# Tuning an antibody against a carrier domain, trial by trial

The surface this antibody covers is mostly helical: a hydrophobic patch of leucine, methionine and phenylalanine, bordered by acidic side chains and an arginine. It belongs to a carrier domain-containing protein from Roseobacteraceae, and our sequence may be just one domain of that protein.

Target: MADDVRDKVILIVQDTLRAESGRDDLLVAPEDSMDTVPEWDSLNFMRVFLSINEAFEITPDFDDAIHYTSVAKLTDFLREQVT

Starting antibody Fv: VH: QVQLQQSGGGSVKPGGSLKLSCSASGFSVSTSWMSWVRQTPEKRLEWVASMYRRTYRFYPDTVKGRFTISRDTVKNIVYLQMSSLRSEDTAMYYCVRAKGHDLYWGQGTTVTVSS VL: DVLLTQTPLSLPVSLGEQASISCRSSQSLLSDFFDGLLEWYLQKPGQSPKLLIYKMSERASGVPDRFSGSGSGTDFTLKISRVEAEDLGIYYCFQPLFTSPTFGGGTKLEIK

A model of the two together, with the target as the first chain:
Amino acid sequence: MADDVRDKVILIVQDTLRAESGRDDLLVAPEDSMDTVPEWDSLNFMRVFLSINEAFEITPDFDDAIHYTSVAKLTDFLREQVT
Amino acid sequence: QVQLQQSGGGSVKPGGSLKLSCSASGFSVSTSWMSWVRQTPEKRLEWVASMYRRTYRFYPDTVKGRFTISRDTVKNIVYLQMSSLRSEDTAMYYCVRAKGHDLYWGQGTTVTVSS
Amino acid sequence: DVLLTQTPLSLPVSLGEQASISCRSSQSLLSDFFDGLLEWYLQKPGQSPKLLIYKMSERASGVPDRFSGSGSGTDFTLKISRVEAEDLGIYYCFQPLFTSPTFGGGTKLEIK
């Protein structure tokens, strides 16, 4: 089965961006980022940031913002947090 | 369609309390960015509370400790509990939903704090 | 908190004239992660504020092209190329950072 952390990240990012854009058909792939998904802009970055932290029970810390800009960076960062 | 229907305003003396209500329809408050914004008699707009998802609540220092945003997800209502009210809290209070870059505003509820 | 300072507070114009409104932020709204999170709203009498410009320069749906936004990290401008009677009201700049969203003090656009 695919990576549980990565799959959870994709679901949260996708659900957040769908809710904010109204694009119910929007898909997020493992290689996606703020650079590849137009709906993943600076404002929605903040909502994704909060949604991910809540789901993984992490206190939000803006010093970590650099890790929240792509599925790949998020997945790597979150694996380190949950070890 | 999206509607925000507000109630609960009024006049109160300094040190008093009020609870504002915002009944939402056309969307769920449980998954929306919900805020209270007030407009002073001088026409300044001031954000005073936000909530997002289960755990996030944010307040400016001017009201922190005095105002509490909360919700009832079954009734789809957002509240603003205001206590220790001061004359500078006199304003029109708006319930606001953020979706993307758009703000959806309730009709406003007047709060007057005076001796 | 990010303080937004608008000037002028009142802007009397003649119909057909250009209007220009300034908003200055106490901190840069540009960074590696942000696209200039600065918005402009118009509140007409008896109405709630409505979005005109987002991301510093993007017009919201249905907003005429006589409205344009521009700026740099701390200095932002809303221009109306030809003022019409329907443009009257109070203009606010707004930054939507979730921990401390803030509005500018407002600029009242009125006909001479």

HC and LC mark the binder's heavy and light chains, each numbered sequentially. Residues without either label belong to the target. Every trial is compared with the parent sequence, the best design up to that point. All structures and outcomes here are computed, not measured.

## Trial 1: HC G100→N

HC G100, in CDR-H3, hydrogen-bonds through its backbone to E20 and R47. Is asparagine tolerated without loss of predicted affinity?

Prediction: Yes, with affinity about unchanged. The backbone bonds survive, and a new hydrogen bond to N44 brings no clear benefit. The parent stays.

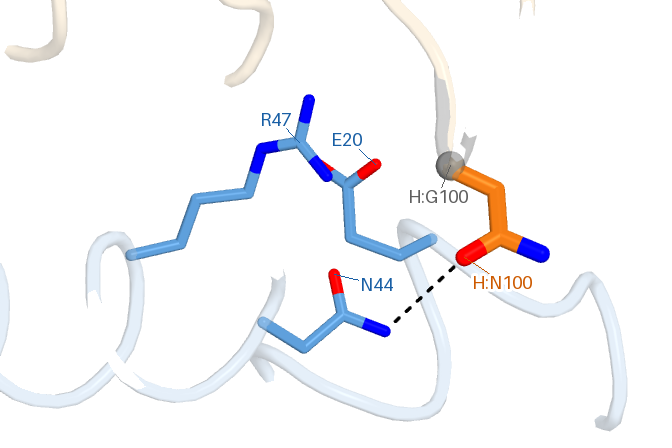
HC G100→N near E20, N44 and R47, with the old side chain gray, the new one orange and target residues blue. Dashes in these pictures mark polar contacts in a single prediction; some don't hold up in repeat predictions, and the text doesn't count them.

## Trial 2: HC Y52→F, HC R53→Y and LC K55→G

HC Y52 rests against R47 and L50 and hydrogen-bonds to S51. HC R53 touches S51 and forms a salt bridge with E54, while LC K55 forms one with D41. Is this variant predicted to be the better binder?

Prediction: No, far worse. No reliable bound arrangement emerges. Losing a hydroxyl and both positive charges probably strips away too much polar pairing, though no single mutation can be blamed.

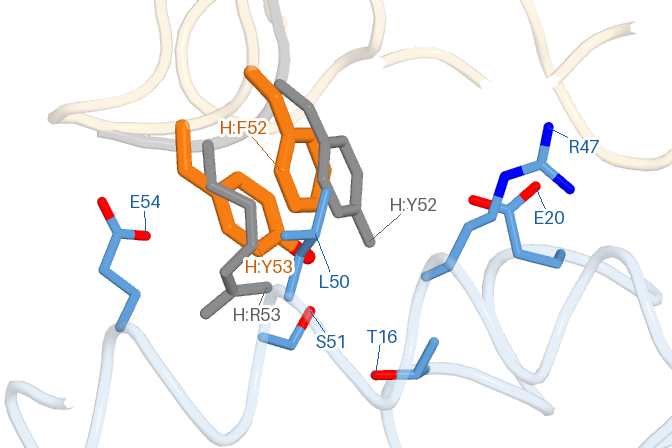
HC Y52→F and HC R53→Y near R47, L50, S51 and E54.

## Trial 3: HC Y52→F, HC G100→K and LC F33→N

Besides the HC Y52 and HC G100 contacts above, this trial involves LC F33, which lies against A65, I66 and T69 and bonds to S42 through its backbone. Is the combination favourable for predicted binding?

Prediction: No, strongly unfavourable. The complex cannot be placed with confidence. The missing hydroxyl, the bulky lysine and the lost aromatic ring could each contribute.

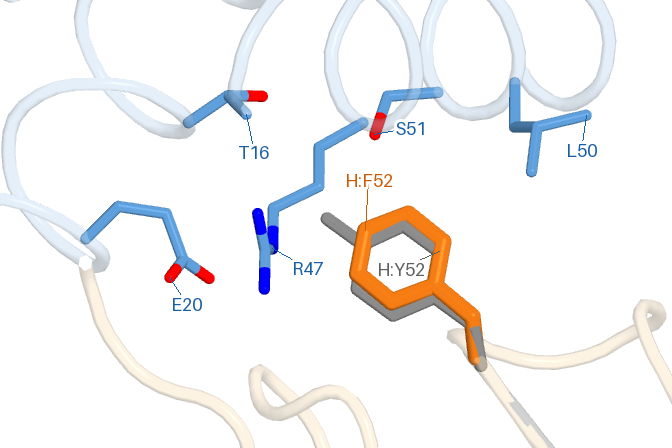
HC Y52→F near R47, L50 and S51.

## Trial 4: HC Y52→E

Here only the tyrosine touching R47, L50 and S51 changes. Can glutamate replace it without costing predicted affinity?

Prediction: No, affinity falls sharply, and the binding geometry becomes uncertain. Glutamate could in principle pair with R47, but it probably makes a poor substitute for a ring covering hydrophobic L50.

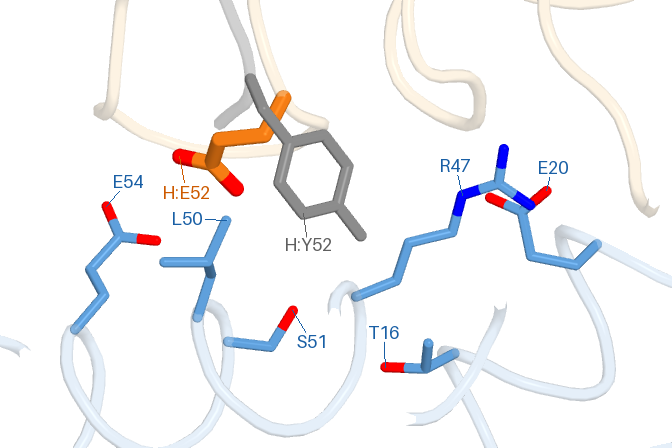
HC Y52→E near R47, L50, S51 and E54.

## Trial 5: HC K99→Q and LC S31→K

HC K99 leans on E20, while LC S31 makes no lasting target contact. Is this pair predicted to make the better binder?

Prediction: Yes, better. HC Q99 keeps the E20 contact and adds a hydrogen bond to the A19 backbone. LC K31 stays clear of the target. The new bond is a plausible explanation, although the lysine could help indirectly. Both mutations enter the parent sequence.

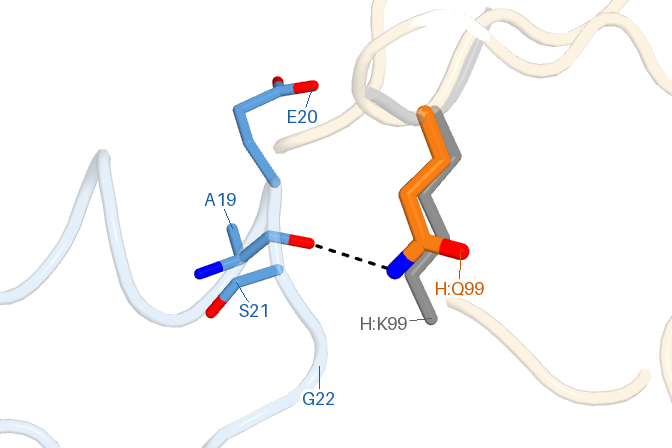
HC K99→Q beside A19, E20, S21 and G22.

## Trial 6: HC R53→G and LC F98→I

HC R53 touches S51 and pairs with E54. LC F98 covers M46, L50 and F62. Are these smaller residues a favourable change for predicted binding?

Prediction: No, unfavourable. HC G53 only grazes E54, and LC I98 contacts M46 and R47, leaving L50 and F62. The lost salt bridge or the altered packing could be responsible.

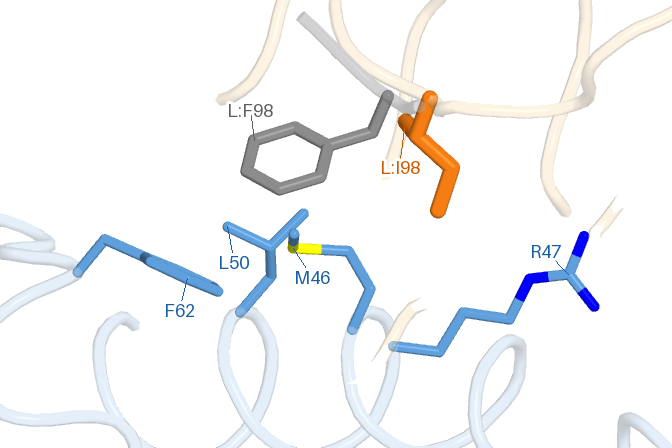
LC F98→I near M46, R47, L50 and F62.

## Trial 7: HC Y52→W, HC Q99→K and LC K31→S

Tryptophan replaces the tyrosine at R47, L50 and S51. The other mutations undo trial 5, removing the glutamine that bonds to A19 and a lysine with no steady contact. Is predicted affinity preserved?

Prediction: No, much of it is lost. HC W52 still meets R47 and L50 but lacks the S51 bond, HC K99 hardly reaches the target, and HC R54 and HC T55 lose their backbone bonds to E54. The reversions probably cost something, and the larger ring may displace CDR-H2.

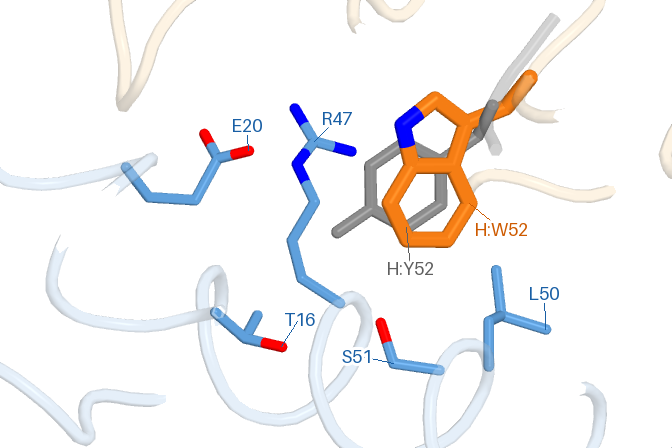
HC Y52→W near R47, L50 and S51.

## Trial 8: HC S32→Y

HC S32, in CDR-H1, has no persistent contact with the target. Is the tyrosine variant predicted to be the better binder?

Prediction: Yes, better. The ring settles against A19, probably extending the interface over surface that serine cannot reach. HC Y32 joins the parent sequence.

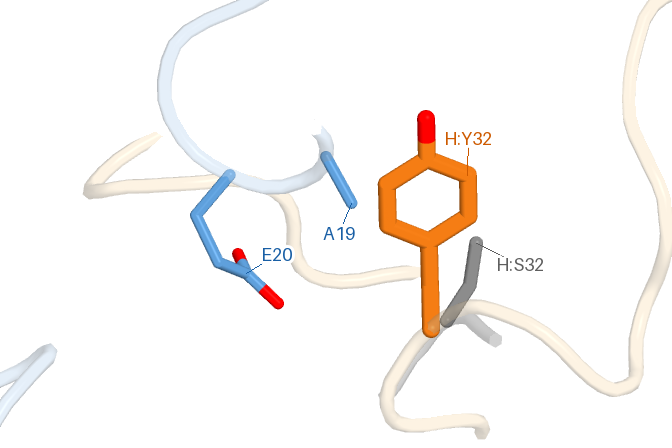
HC S32→Y beside A19 and E20.

## Trial 9: HC W33→E, HC R54→Q and LC F98→P

HC W33 touches L50, HC R54 bonds to E54 through its backbone, and LC F98 covers M46, L50 and F62. Do these mutations favour predicted binding?

Prediction: Yes, favourable. HC E33 makes no steady contact, HC Q54 keeps the backbone bond and also rests on E54, and LC P98 sits against L43 and M46. These contacts do not readily explain a gain after losing two aromatic rings, and no mutation can take individual credit. All three are carried forward.

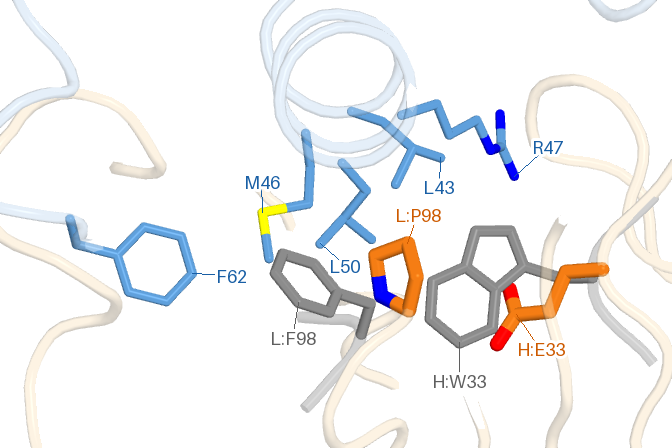
LC F98→P and HC W33→E near L43, M46, R47, L50 and F62.

## Trial 10: HC H101→F and LC P98→Y

HC H101 hydrogen-bonds to D41 and touches L43, while LC P98 meets L43 and M46. Are these aromatics tolerated without loss of predicted affinity?

Prediction: No, affinity drops. HC F101 keeps L43 but cannot bond to D41, and LC Y98 contacts M46 and L50. HC G100 also loses its bond to the E20 backbone. A new salt bridge from HC E33 to R47 apparently fails to compensate.

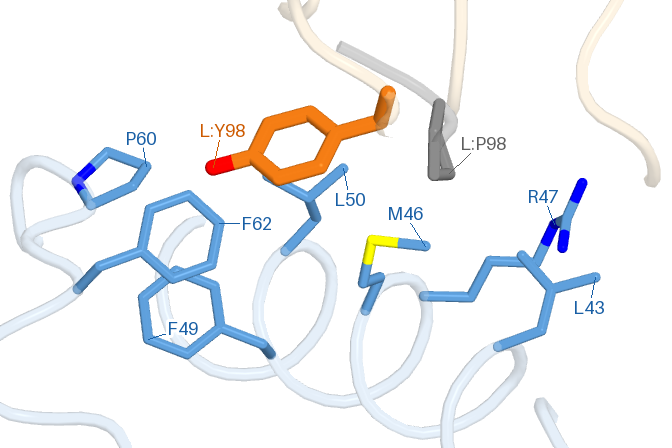
LC P98→Y near L43, M46, L50 and F62.

## Trial 11: HC Y32→L and HC Q54→R

HC Y32 lies against A19, and HC Q54 touches E54 and bonds to it through its backbone. Is this variant predicted to bind better?

Prediction: No, comparably. Both replacements keep those contacts. This suggests that leucine also suffices to cover A19, and that the side chain at HC position 54 matters less than its backbone. The parent stays.

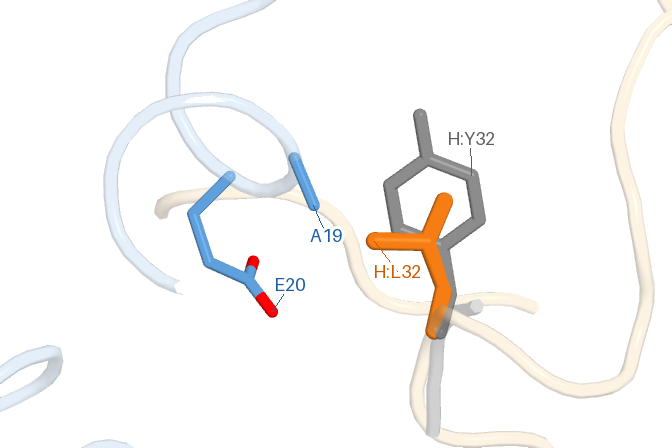
HC Y32→L beside A19 and E20.

## Trial 12: HC T55→D and LC K55→H

HC T55 holds E54 through both backbone and side chain, and LC K55 forms a salt bridge with D41. Is this a favourable change for predicted binding?

Prediction: No, strongly unfavourable. HC D55 scarcely meets E54, and LC H55 loses hold of D41. Aspartate probably repels the glutamate, while histidine is shorter than lysine and mostly uncharged. Their separate costs are unknown.

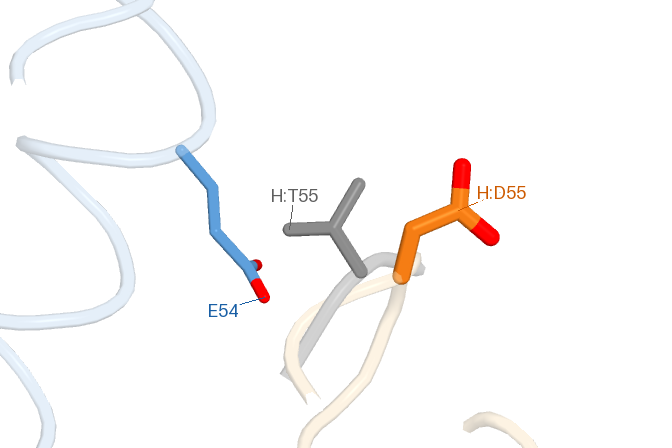
HC T55→D beside E54.

## Trial 13: HC T55→S and LC L30→G

HC T55 both packs against and hydrogen-bonds to E54, while LC L30 touches F62 in the current parent. Is trimming both tolerated without loss of predicted affinity?

Prediction: Yes, with affinity about unchanged. Serine keeps the hydrogen bonds, though the packing against E54 and F62 disappears. The hydroxyl seems to matter more than threonine's methyl group. The parent stays.

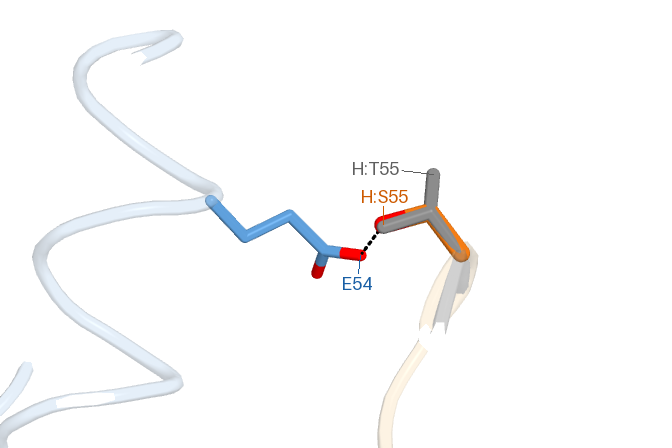
HC T55→S beside E54.

## Trial 14: LC L30→F

The leucine touching F62 now becomes an aromatic residue. Is this variant predicted to be the better binder?

Prediction: No, comparable. LC F30 makes no stable contact. Together with the glycine result, this suggests that the position contributes little. The parent keeps its leucine.

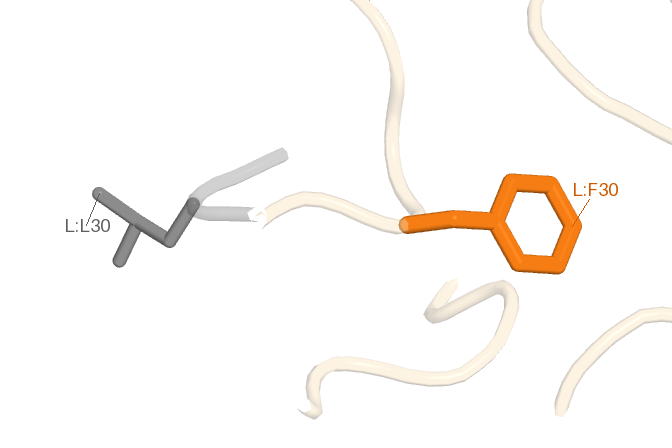
LC L30→F, with the old binder laid onto the new pose and no target residue close enough to draw.

## Trial 15: HC G100→K

The backbone of HC G100 bonds to R47 and E20, including the E20 main chain. Is lysine alone a favourable change for predicted binding?

Prediction: No, strongly unfavourable. One backbone bond to E20 remains, but those to its main chain and to R47 vanish, and HC H101 loses D41. New contacts, including HC E33 with R47, do not make up for this. Since asparagine was tolerated earlier, lysine's length or its charge near R47 is the likely problem.

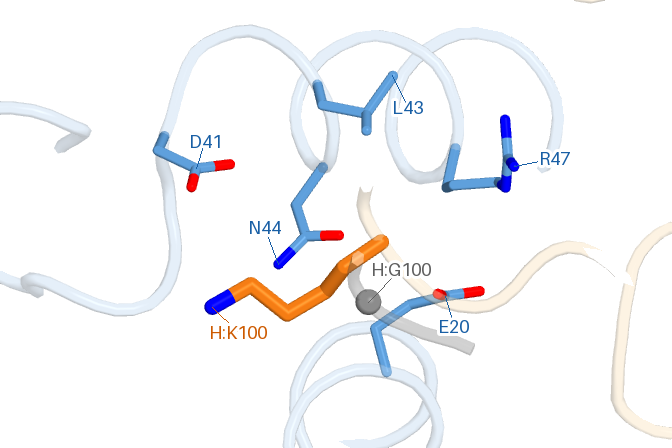
HC G100→K near E20, D41, L43, N44 and R47.

## What this target wants from a binder

The best design comes from trial 9. It carries HC S32→Y, HC W33→E, HC R54→Q, HC K99→Q, LC S31→K and LC F98→P. Its modelled interface is confident, and it is predicted to bind far better than the start.

Final sequence: VH: QVQLQQSGGGSVKPGGSLKLSCSASGFSVSTYEMSWVRQTPEKRLEWVASMYRQTYRFYPDTVKGRFTISRDTVKNIVYLQMSSLRSEDTAMYYCVRAQGHDLYWGQGTTVTVSS VL: DVLLTQTPLSLPVSLGEQASISCRSSQSLLKDFFDGLLEWYLQKPGQSPKLLIYKMSERASGVPDRFSGSGSGTDFTLKISRVEAEDLGIYYCFQPLPTSPTFGGGTKLEIK

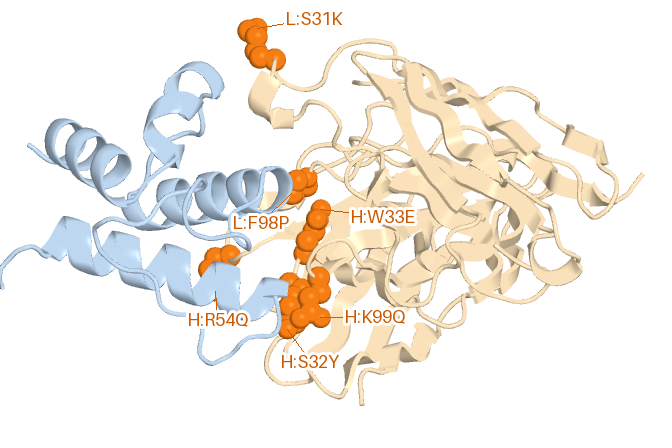
The final complex, with the target pale blue, the binder pale orange and side chains that differ from the start as orange spheres.

The predictions favour tyrosine at HC 52, covering R47 and L50 while bonding to S51. Every variant that replaces it fares far worse, though only glutamate is tested alone. The acidic border appears to want hydrogen-bond donors and a positive charge: threonine or serine at HC 55 for E54, and HC H101 and LC K55 for D41. HC R53, which bonds to T16 and S51 in the final model, also looks worth keeping.

Around A19 and E20, the predictions favour tyrosine or leucine at HC 32 and glycine or asparagine at HC 100. Glutamine at HC 99 and proline at LC 98, which meets L43 and M46, belong to improved combinations. Further packing comes from HC Y56 on L50 and P60, and from LC F33 and LC F34 around F45, though none is tested alone.

The predictions argue against lysine at HC 100, an acid at HC 52, and combinations that put aspartate beside E54 or remove the partners of D41. HC 54 and LC 30 appear more forgiving.